The target is a TetR/AcrR family transcriptional regulator from Pseudomonadota.

Target sequence: MSTASPARVSSTAPAGSGRRRSQEATDLARAAALTLAYDLGPERVTMEAIASHSGVAKTTLYRRWNSAAAVIMDAFLSELTPRIAYRAGENVRQTLILALQDLSHALDDSRRRLLRHMIAAAQSSPSLEQAFWERWIEPRRKAGIAALEQFGAHAETGGRILDLLYGAFYYRMLIPYAPITDTWIEQIVDQVL

Starting minibinder sequence: SAAAEAQRERDLRQVREYQRDIAEIQRLIVALNRWKAERIRKYARSGGSEEARREFEENMQEFEEDMAEAKENVEIIGNNLANHLAEMAARQ

A model of the two together, with the target as the first chain:
Amino acid sequence: MSTASPARVSSTAPAGSGRRRSQEATDLARAAALTLAYDLGPERVTMEAIASHSGVAKTTLYRRWNSAAAVIMDAFLSELTPRIAYRAGENVRQTLILALQDLSHALDDSRRRLLRHMIAAAQSSPSLEQAFWERWIEPRRKAGIAALEQFGAHAETGGRILDLLYGAFYYRMLIPYAPITDTWIEQIVDQVL
Amino acid sequence: SAAAEAQRERDLRQVREYQRDIAEIQRLIVALNRWKAERIRKYARSGGSEEARREFEENMQEFEEDMAEAKENVEIIGNNLANHLAEMAARQ
């Protein structure tokens, strides 16, 4: 009958192992998770669907992520993070404006809906909440404080400025009573500074 | 409330997914043991040629690797389920 073990008959993943093949599996799973989340809605994505769409064995997925929601979050954050890295302007004002405008431009309507879903999911899952903090909020806040320190801002003062600005940004993001525009971003930065 | 009912439904879906995945792997473990027995019988019938011995040794190595992975995954998913149940209890 079959000479391959039952475990290997159901897998289309590359044979063997290694860091390169593990990274390829990670990339495939991330891409599948995002495609499925946008096509089906994040709540309908299962580990089975990610495995089927990506060709990565379900057992391999569970080594890295505890749920489909975790794969979606990891994929979203991995895609978005490099697009919104802080870049130095001529001064604090320009640096903050660039950071908020870059974030606004990176978040099209589909990404905003997914981000809102992930924030909501994190409210009822300590593991997702911790991942969101560790992978998104904390590193970005640290990078923002460091960017402002380049212009002489004390870390505590820089942290408060960021809290006020991102607080206003996320207020419109989560409750979209008015658009987030480049002009509005300039206005709130001027209000805080 | 509608928000509480939606969260309960999501929680139960996740529980059912973990349980289904654990059961699937437990069935794989049973199938792996049956496959091993079949490979042992095939080798016993072969007369012990060099080709048959090499194939048998490859099958046994595959069995050990696949069994170890299956058992590790039952433990991982079981822990995920236990953690999820604890999170559900904390929300009540």
């Amino acid at each position: 009958m079959s000479t391959a073990s039952p475990a290997r008959v159901s897998s289309t993943a590359p044979a063997g192992s290694g860091r390169r093949r593990s990274q390829e599996a990670t990339d495939l799973a991330r891409a599948a998770a995002l495609t499925l989340a946008y096509d089906l809605g994040p709540e309908r994505v299962t580990m089975e669907a990610i495995a089927s769409h990506s060709g990565v064995a379900k057992t391999t997925l569970y080594r890295r992520w505890n749920s489909a929601a975790a794969v979606i979050m990891d994929a979203f954050l991995s895609e978005l993070t490099p697009r919104i890295a802080y870049r130095a302007g001529e001064n604090v004002r320009q640096t903050l404006i660039l950071a908020l405008q870059d974030l606004s431009h990176a978040l099209d309507d589909s990404r905003r809906r997914l981000l809102r879903h992930m924030i909501a999911a994190a409210q009822s899952s300590p593991s997702l909440e911790q991942a969101f903090w560790e992978r998104w909020i904390e590193p970005r806040r640290k990078a923002g404080i460091a960017a402002l320190e380049q212009f002489g801002a004390h870390a505590e003062t820089g942290g408060r400025i960021l809290d006020l600005l991102y607080g206003a940004f996320y207020y419109r993001m989560l409750i979209p009573y008015a658009p987030i525009t480049d002009t509005w971003i300039e206005q709130i930065v001027d209000q805080v500074l | 409330s509608a928000a509480a009912e939606a969260q309960r439904e999501r929680d139960l879906r996740q529980v059912r997914e973990y349980q289904r995945d654990i059961a699937e792997i437990q069935r794989l473990i049973v199938a792996l043991n049956r496959w091993k027995a079949e490979r042992i019988r095939k080798y016993a019938r072969s007369g012990g040629s060099e080709e048959a011995r090499r194939e048998f040794e490859e099958n046994m190595q595959e069995f050990e690797e696949d069994m170890a992975e299956a058992k590790e995954n039952v433990e991982i998913i079981g822990n995920n389920l236990a953690n999820h149940l604890a999170e559900m209890a904390a929300r009540q």

All structures and binding outcomes described here are computational predictions, and none has been measured.

The first trial makes the mutation Y18W. Versus the starting design, which serves as the initial reference, this variant is predicted to be the weaker binder. Tyr18, on the binder's first helix, rests against target Tyr62 and hydrogen bonds to the backbone of target Asn66. With tryptophan there, the binder can no longer be placed reliably on the target. Tryptophan is still aromatic, but it is bulkier and lacks the hydroxyl, so it may be unable to satisfy both contacts.

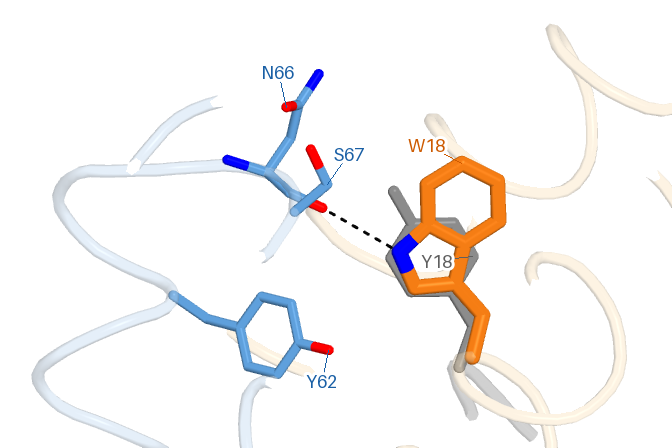
The Y18W site beside target Tyr62, Asn66 and Ser67, with the old side chain in gray, the new one in orange and the target's residues in blue. The close-ups each come from a single predicted structure, whose polar contacts are dashed; the text goes by what most predictions agree on, which may be fewer bonds.

The next mutation is R13V, also on the first helix, and the computed verdict is that it destabilizes binding. Binder Arg13 forms a salt bridge with target Glu43 in the reference, whereas the valine variant yields no trustworthy model of the complex. A short, uncharged side chain cannot pair with that carboxylate, which may account for the loss. Arg13 stays.

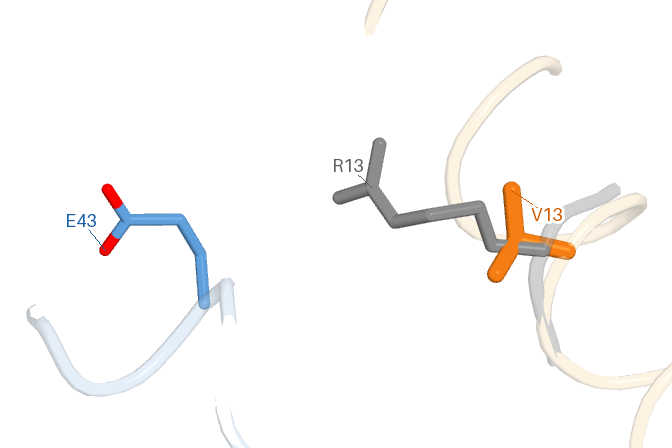
The R13V site with target Glu43.

The E17T variant's predicted affinity sinks below that of the reference. Glu17, one turn further along the binder's first helix, lies against target Thr46 and hydrogen bonds to the backbone of target Met47. Threonine can form hydrogen bonds too, but it is probably too short to make this one. The variant's position on the target is uncertain, so its contacts cannot be read, and the mutation is dropped.

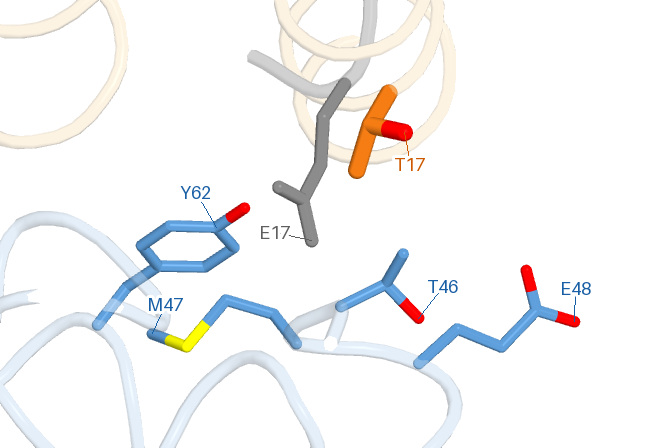
The E17T site among target Thr46, Met47, Glu48 and Tyr62.

With R10Q on the binder, modelled affinity increases relative to the reference. Arg10, in the first helix, presses against target Glu43 and forms a salt bridge with it, while glutamine only grazes target Glu43 and His117. Elsewhere, binder Glu24 now sits near the similarly charged target Glu48. These contacts do not explain the gain, but the trial shows that a salt bridge seen in a model is not always worth keeping. The R10Q variant becomes the reference.

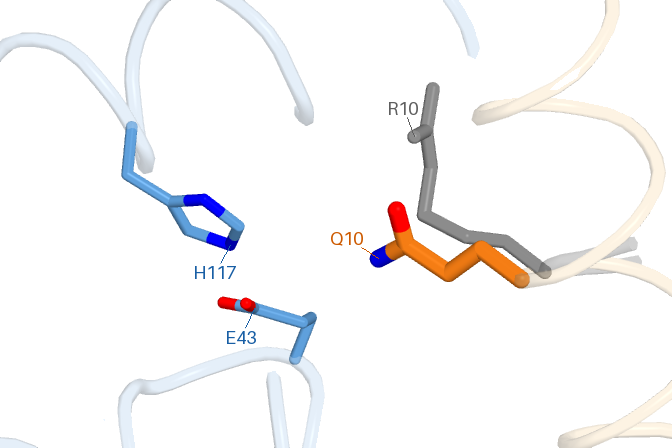
The R10Q site with target Glu43 and His117.

With W35L in place, the target is predicted to be engaged less well than by the reference. Trp35, late in the binder's first helix, spreads its rings across Ala4, Ser5 and Pro6 in the target's N-terminal loop. Leucine makes no lasting contact there. Binder Leu28 and Leu32 also lose their hold on target Pro6, and binder Glu65 loses its salt bridge to target Arg8, although binder Glu69 gains packing against target Arg63. The broad indole probably helps position the loop for its neighbours, and Trp35 is kept.

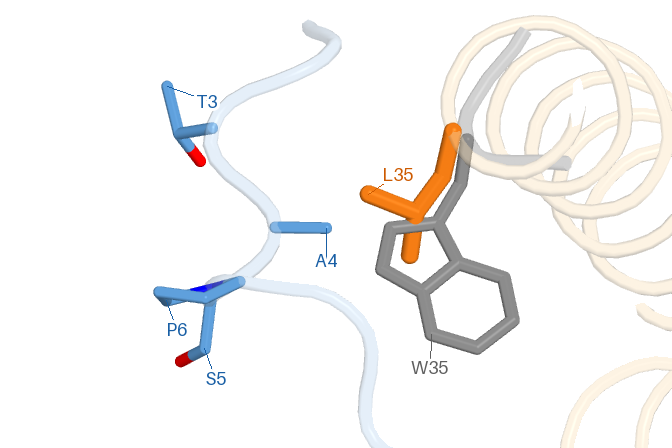
The W35L site alongside target Thr3, Ala4, Ser5 and Pro6.

The next trial returns to binder position 17 with E17V. Versus the reference, this variant is expected to be a far weaker binder. In the reference, Glu17 lies against both Thr46 and Met47 of the target and retains its hydrogen bond to the Met47 backbone. With valine, no dependable binding arrangement emerges. Threonine and valine are both short and branched at the beta carbon, a shape that helices tend to disfavor, so lost reach and a less stable helix could each contribute to both results. Glu17 remains.

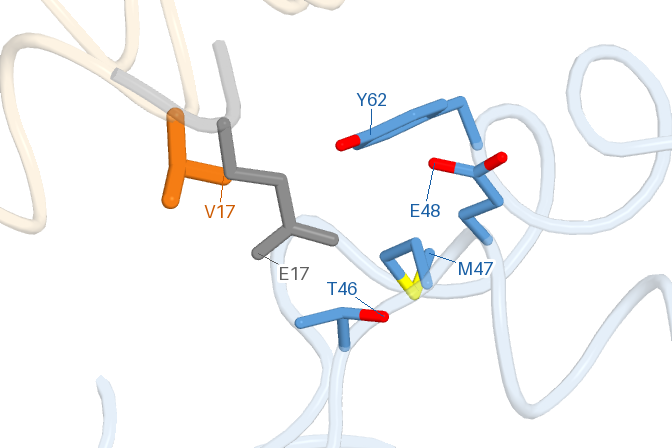
The E17V site among target Thr46, Met47, Glu48 and Tyr62.

For the mutation I25F, the computed verdict is strongly stabilizing for binding. Ile25, midway along the binder's first helix, only brushes target Thr59. Phenylalanine packs against both Lys58 and Thr59 of the target, and binder Ile76, on the second helix, gains contact with target Tyr62. The longer, flat side chain appears to fill space that isoleucine leaves open. Although lysine and threonine are polar, their methylene and methyl groups offer a ring useful nonpolar surface. I25F joins R10Q in the reference.

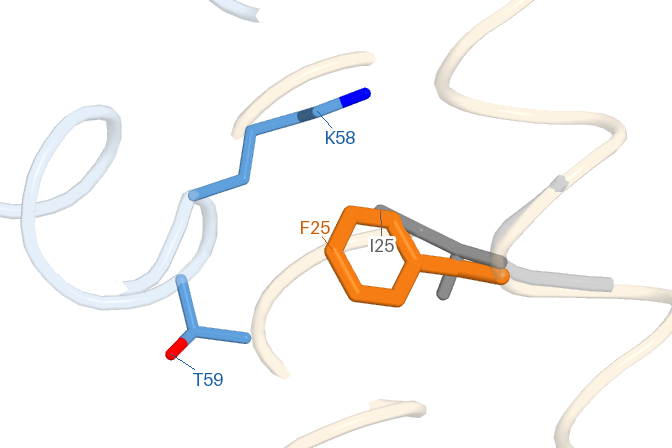
The I25F site with target Lys58 and Thr59.

The N73M variant's predicted affinity rises above that of the reference. Asn73, on the binder's second helix, contacts target Thr59. Methionine keeps that contact and extends to target Arg63, while the hydrogen bond from binder Glu69 to target Thr59 disappears. A flexible, nonpolar side chain can settle along the carbon portions of both target residues, and this added packing plausibly outweighs the lost bond. N73M is carried forward.

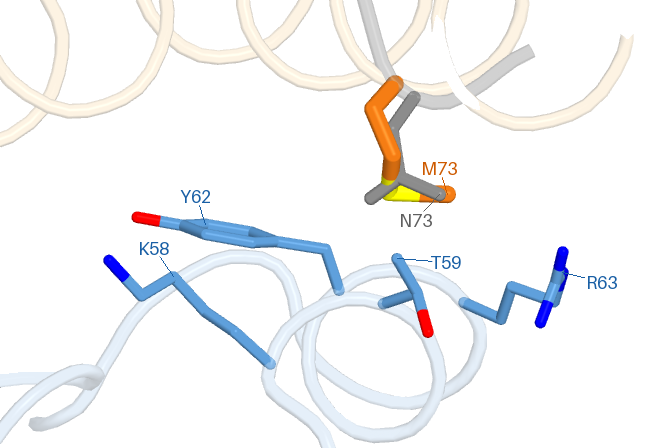
The N73M site among target Lys58, Thr59, Tyr62 and Arg63.

With Q7L on the binder, modelled affinity roughly matches the reference. Gln7, near the start of the first helix, hydrogen bonds to target Ser124. Leucine has no polar group to offer and only skims that serine. The bond seems to contribute little, perhaps because water can serve equally well as the serine's partner. The reference keeps Gln7.

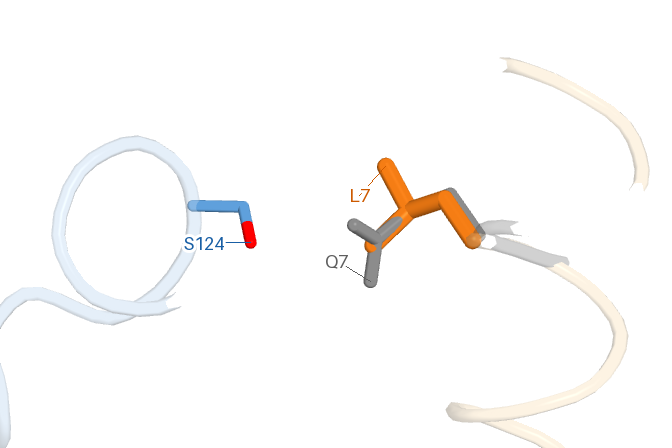
The Q7L site with target Ser124.

With L28R in place, the target is predicted to be engaged about as well as by the reference. Leu28, on the binder's first helix, sits against target Pro6 and Ala7, whereas arginine retains only the Ala7 contact. Neither the added charge nor the loss of this contact with Pro6 has an evident net cost. With no gain either, the mutation is set aside.

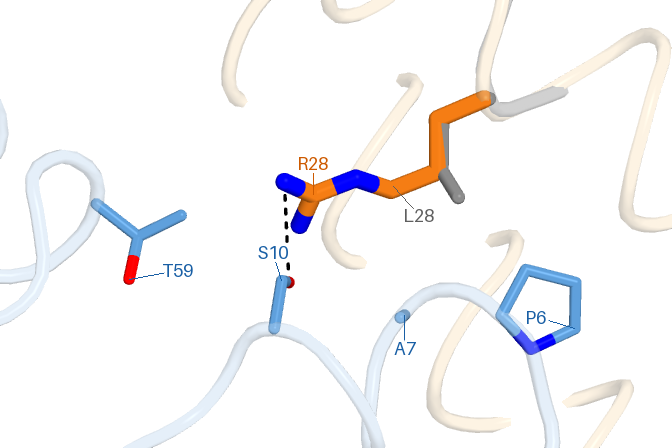
The L28R site with target Pro6, Ala7, Ser10 and Thr59.

Versus the reference, the E87D variant is expected to be about as good a binder. Glu87, near the end of the binder's second helix, packs against target Ser125 and Pro126 and hydrogen bonds to target Ser125 and Ser127, including the latter's backbone. Aspartate keeps the charge but is one methylene shorter, and it holds only the Pro126 contact. The hydrogen bond network apparently adds little net stability. The reference is unchanged.

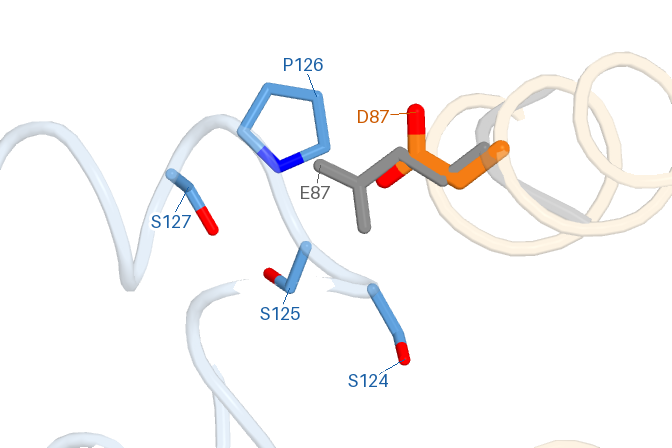
The E87D site beside target Ser124, Ser125, Pro126 and Ser127.

The next mutation is E55D, and the computed verdict is neutral for binding. Glu55, early in the binder's second helix, has only a glancing contact with target Thr3, and the shorter aspartate has no consistent partner on the target. There seems to be little to lose here, and Glu55 stays.

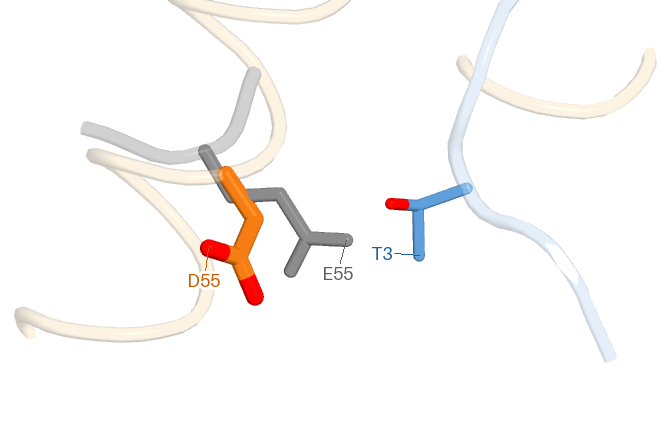
The E55D site with target Thr3.

The R91G variant's predicted affinity stays about level with the reference. Arg91, at the far end of the binder's second helix, leans on target Ser124 and hydrogen bonds to its backbone. Glycine gives up both interactions. Together with Q7L and E87D, this suggests that individual polar contacts with the target's stretch from Ser124 to Ser127 are dispensable. The mutation is not adopted.

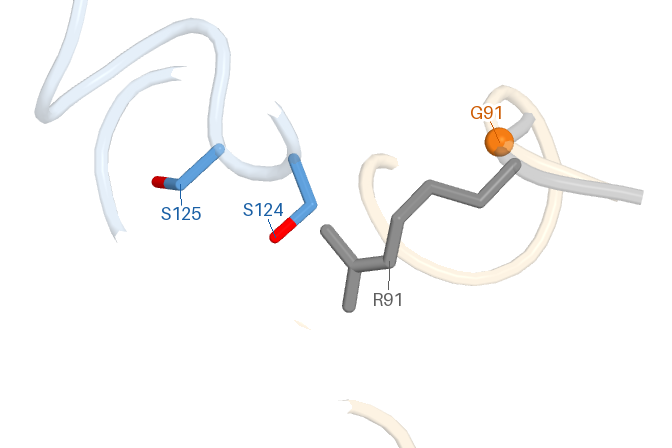
The R91G site with target Ser124 and Ser125.

With I29V on the binder, computed affinity is essentially that of the reference. Neither isoleucine nor valine at this first-helix position makes a persistent contact with the target. Trimming one carbon while keeping a branched, nonpolar side chain presumably leaves the binding surface as it is. Ile29 is retained.

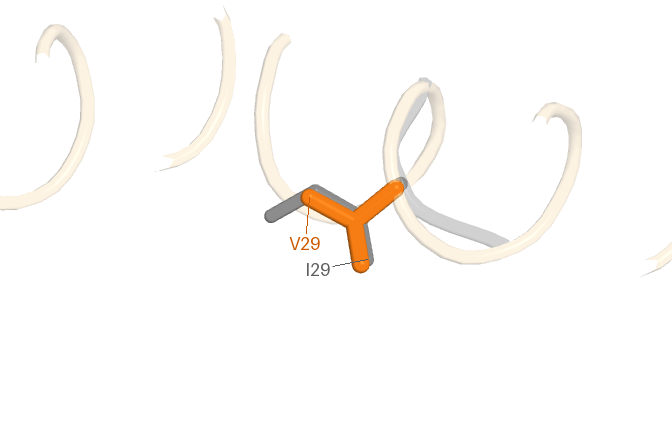
The I29V site, with no target residue close enough to be drawn.

With L28F in place, the binder is modelled to engage the target about as well as the reference does. Leucine's contacts with target Pro6 and Ala7 disappear, and phenylalanine finds no stable replacement for them. Compare I25F, one helical turn away: a larger aromatic side chain seems to help only where it meets target surface to lie against. The reference keeps Leu28.

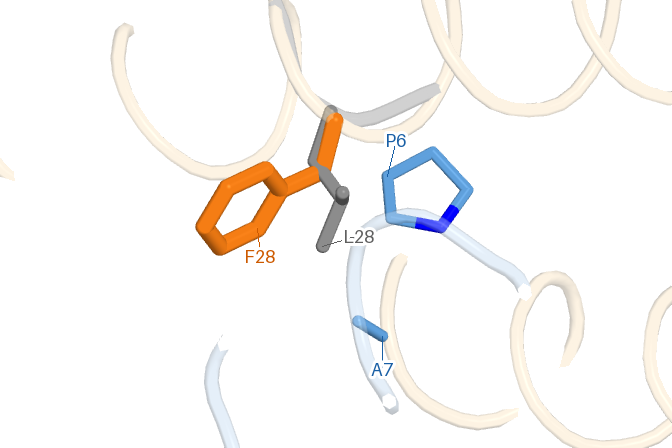
The L28F site with target Pro6 and Ala7.

Versus the reference, the L28Q variant is predicted to be a comparable binder. Like arginine, glutamine stays against target Ala7 and lets go of target Pro6. Charged, aromatic and neutral polar replacements all fare about as well as leucine, so binder position 28 appears permissive despite lying at the interface. Leucine again stays.

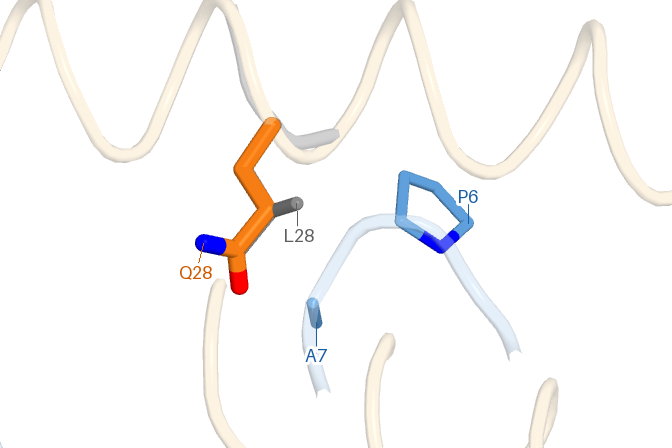
The L28Q site with target Pro6 and Ala7.

For the mutation R39L, the predicted effect on binding is neutral. Arg39, late in the binder's first helix, makes only faint contact with target Met1, Ser2 and Thr3, and leucine makes none that lasts. Binder Glu62 gains packing against target Ser5, while binder Asp66 loses packing against target Arg8. These shifts may offset each other, and the mutation is left out.

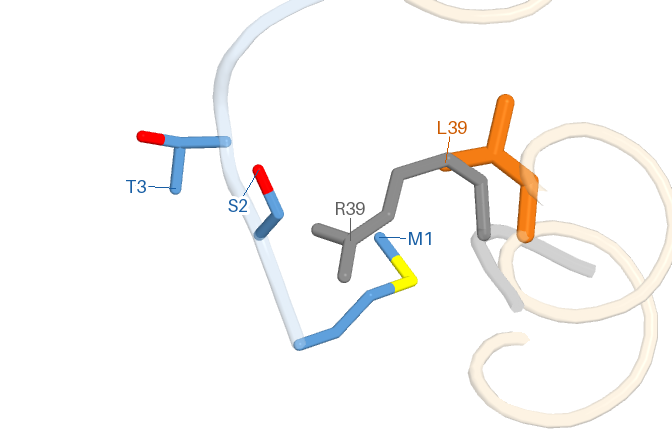
The R39L site beside target Met1, Ser2 and Thr3.

The best design overall carries R10Q, I25F and N73M, and it is predicted to bind far better than the starting design, with a confidently modelled interface.

Final sequence: SAAAEAQREQDLRQVREYQRDIAEFQRLIVALNRWKAERIRKYARSGGSEEARREFEENMQEFEEDMAEAKEMVEIIGNNLANHLAEMAARQ

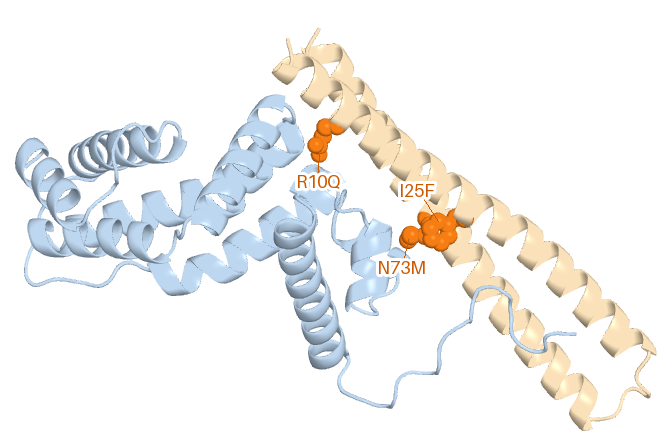
The whole final complex, with the target in pale blue, the binder in pale orange and the side chains changed by R10Q, I25F and N73M as orange spheres.

The predictions favor a binder that covers the target's helical patch of Lys58, Thr59, Tyr62 and Arg63 with sizeable nonpolar side chains. That means an aromatic ring at binder position 25 and a flexible methionine at position 73, both of which meet target Thr59 in the final model, while binder Ile76 and Ile77 lie against target Tyr62. Salt bridges surround this packing, from binder Asp21 and Glu24 to target Lys58 and from binder Glu69 and Glu72 to target Arg63, though no trial tests them directly.

They also favor keeping Glu17 and Tyr18 on the binder, whose polar tips reach the target's backbone, and the broad ring of Trp35 against the target's N-terminal loop. Near target Glu43, glutamine is preferred to arginine at binder position 10. Arginine is preferred to valine at position 13 in the starting design, although in the final model it lies near target Arg44 and lacks its original salt bridge.

The changes to avoid are short, branched side chains at binder positions 13 and 17, tryptophan at 18 and leucine at 35. Binder positions 7, 28, 29, 39, 55, 87 and 91 tolerate the single mutations tried, with no clear gain or loss in predicted affinity.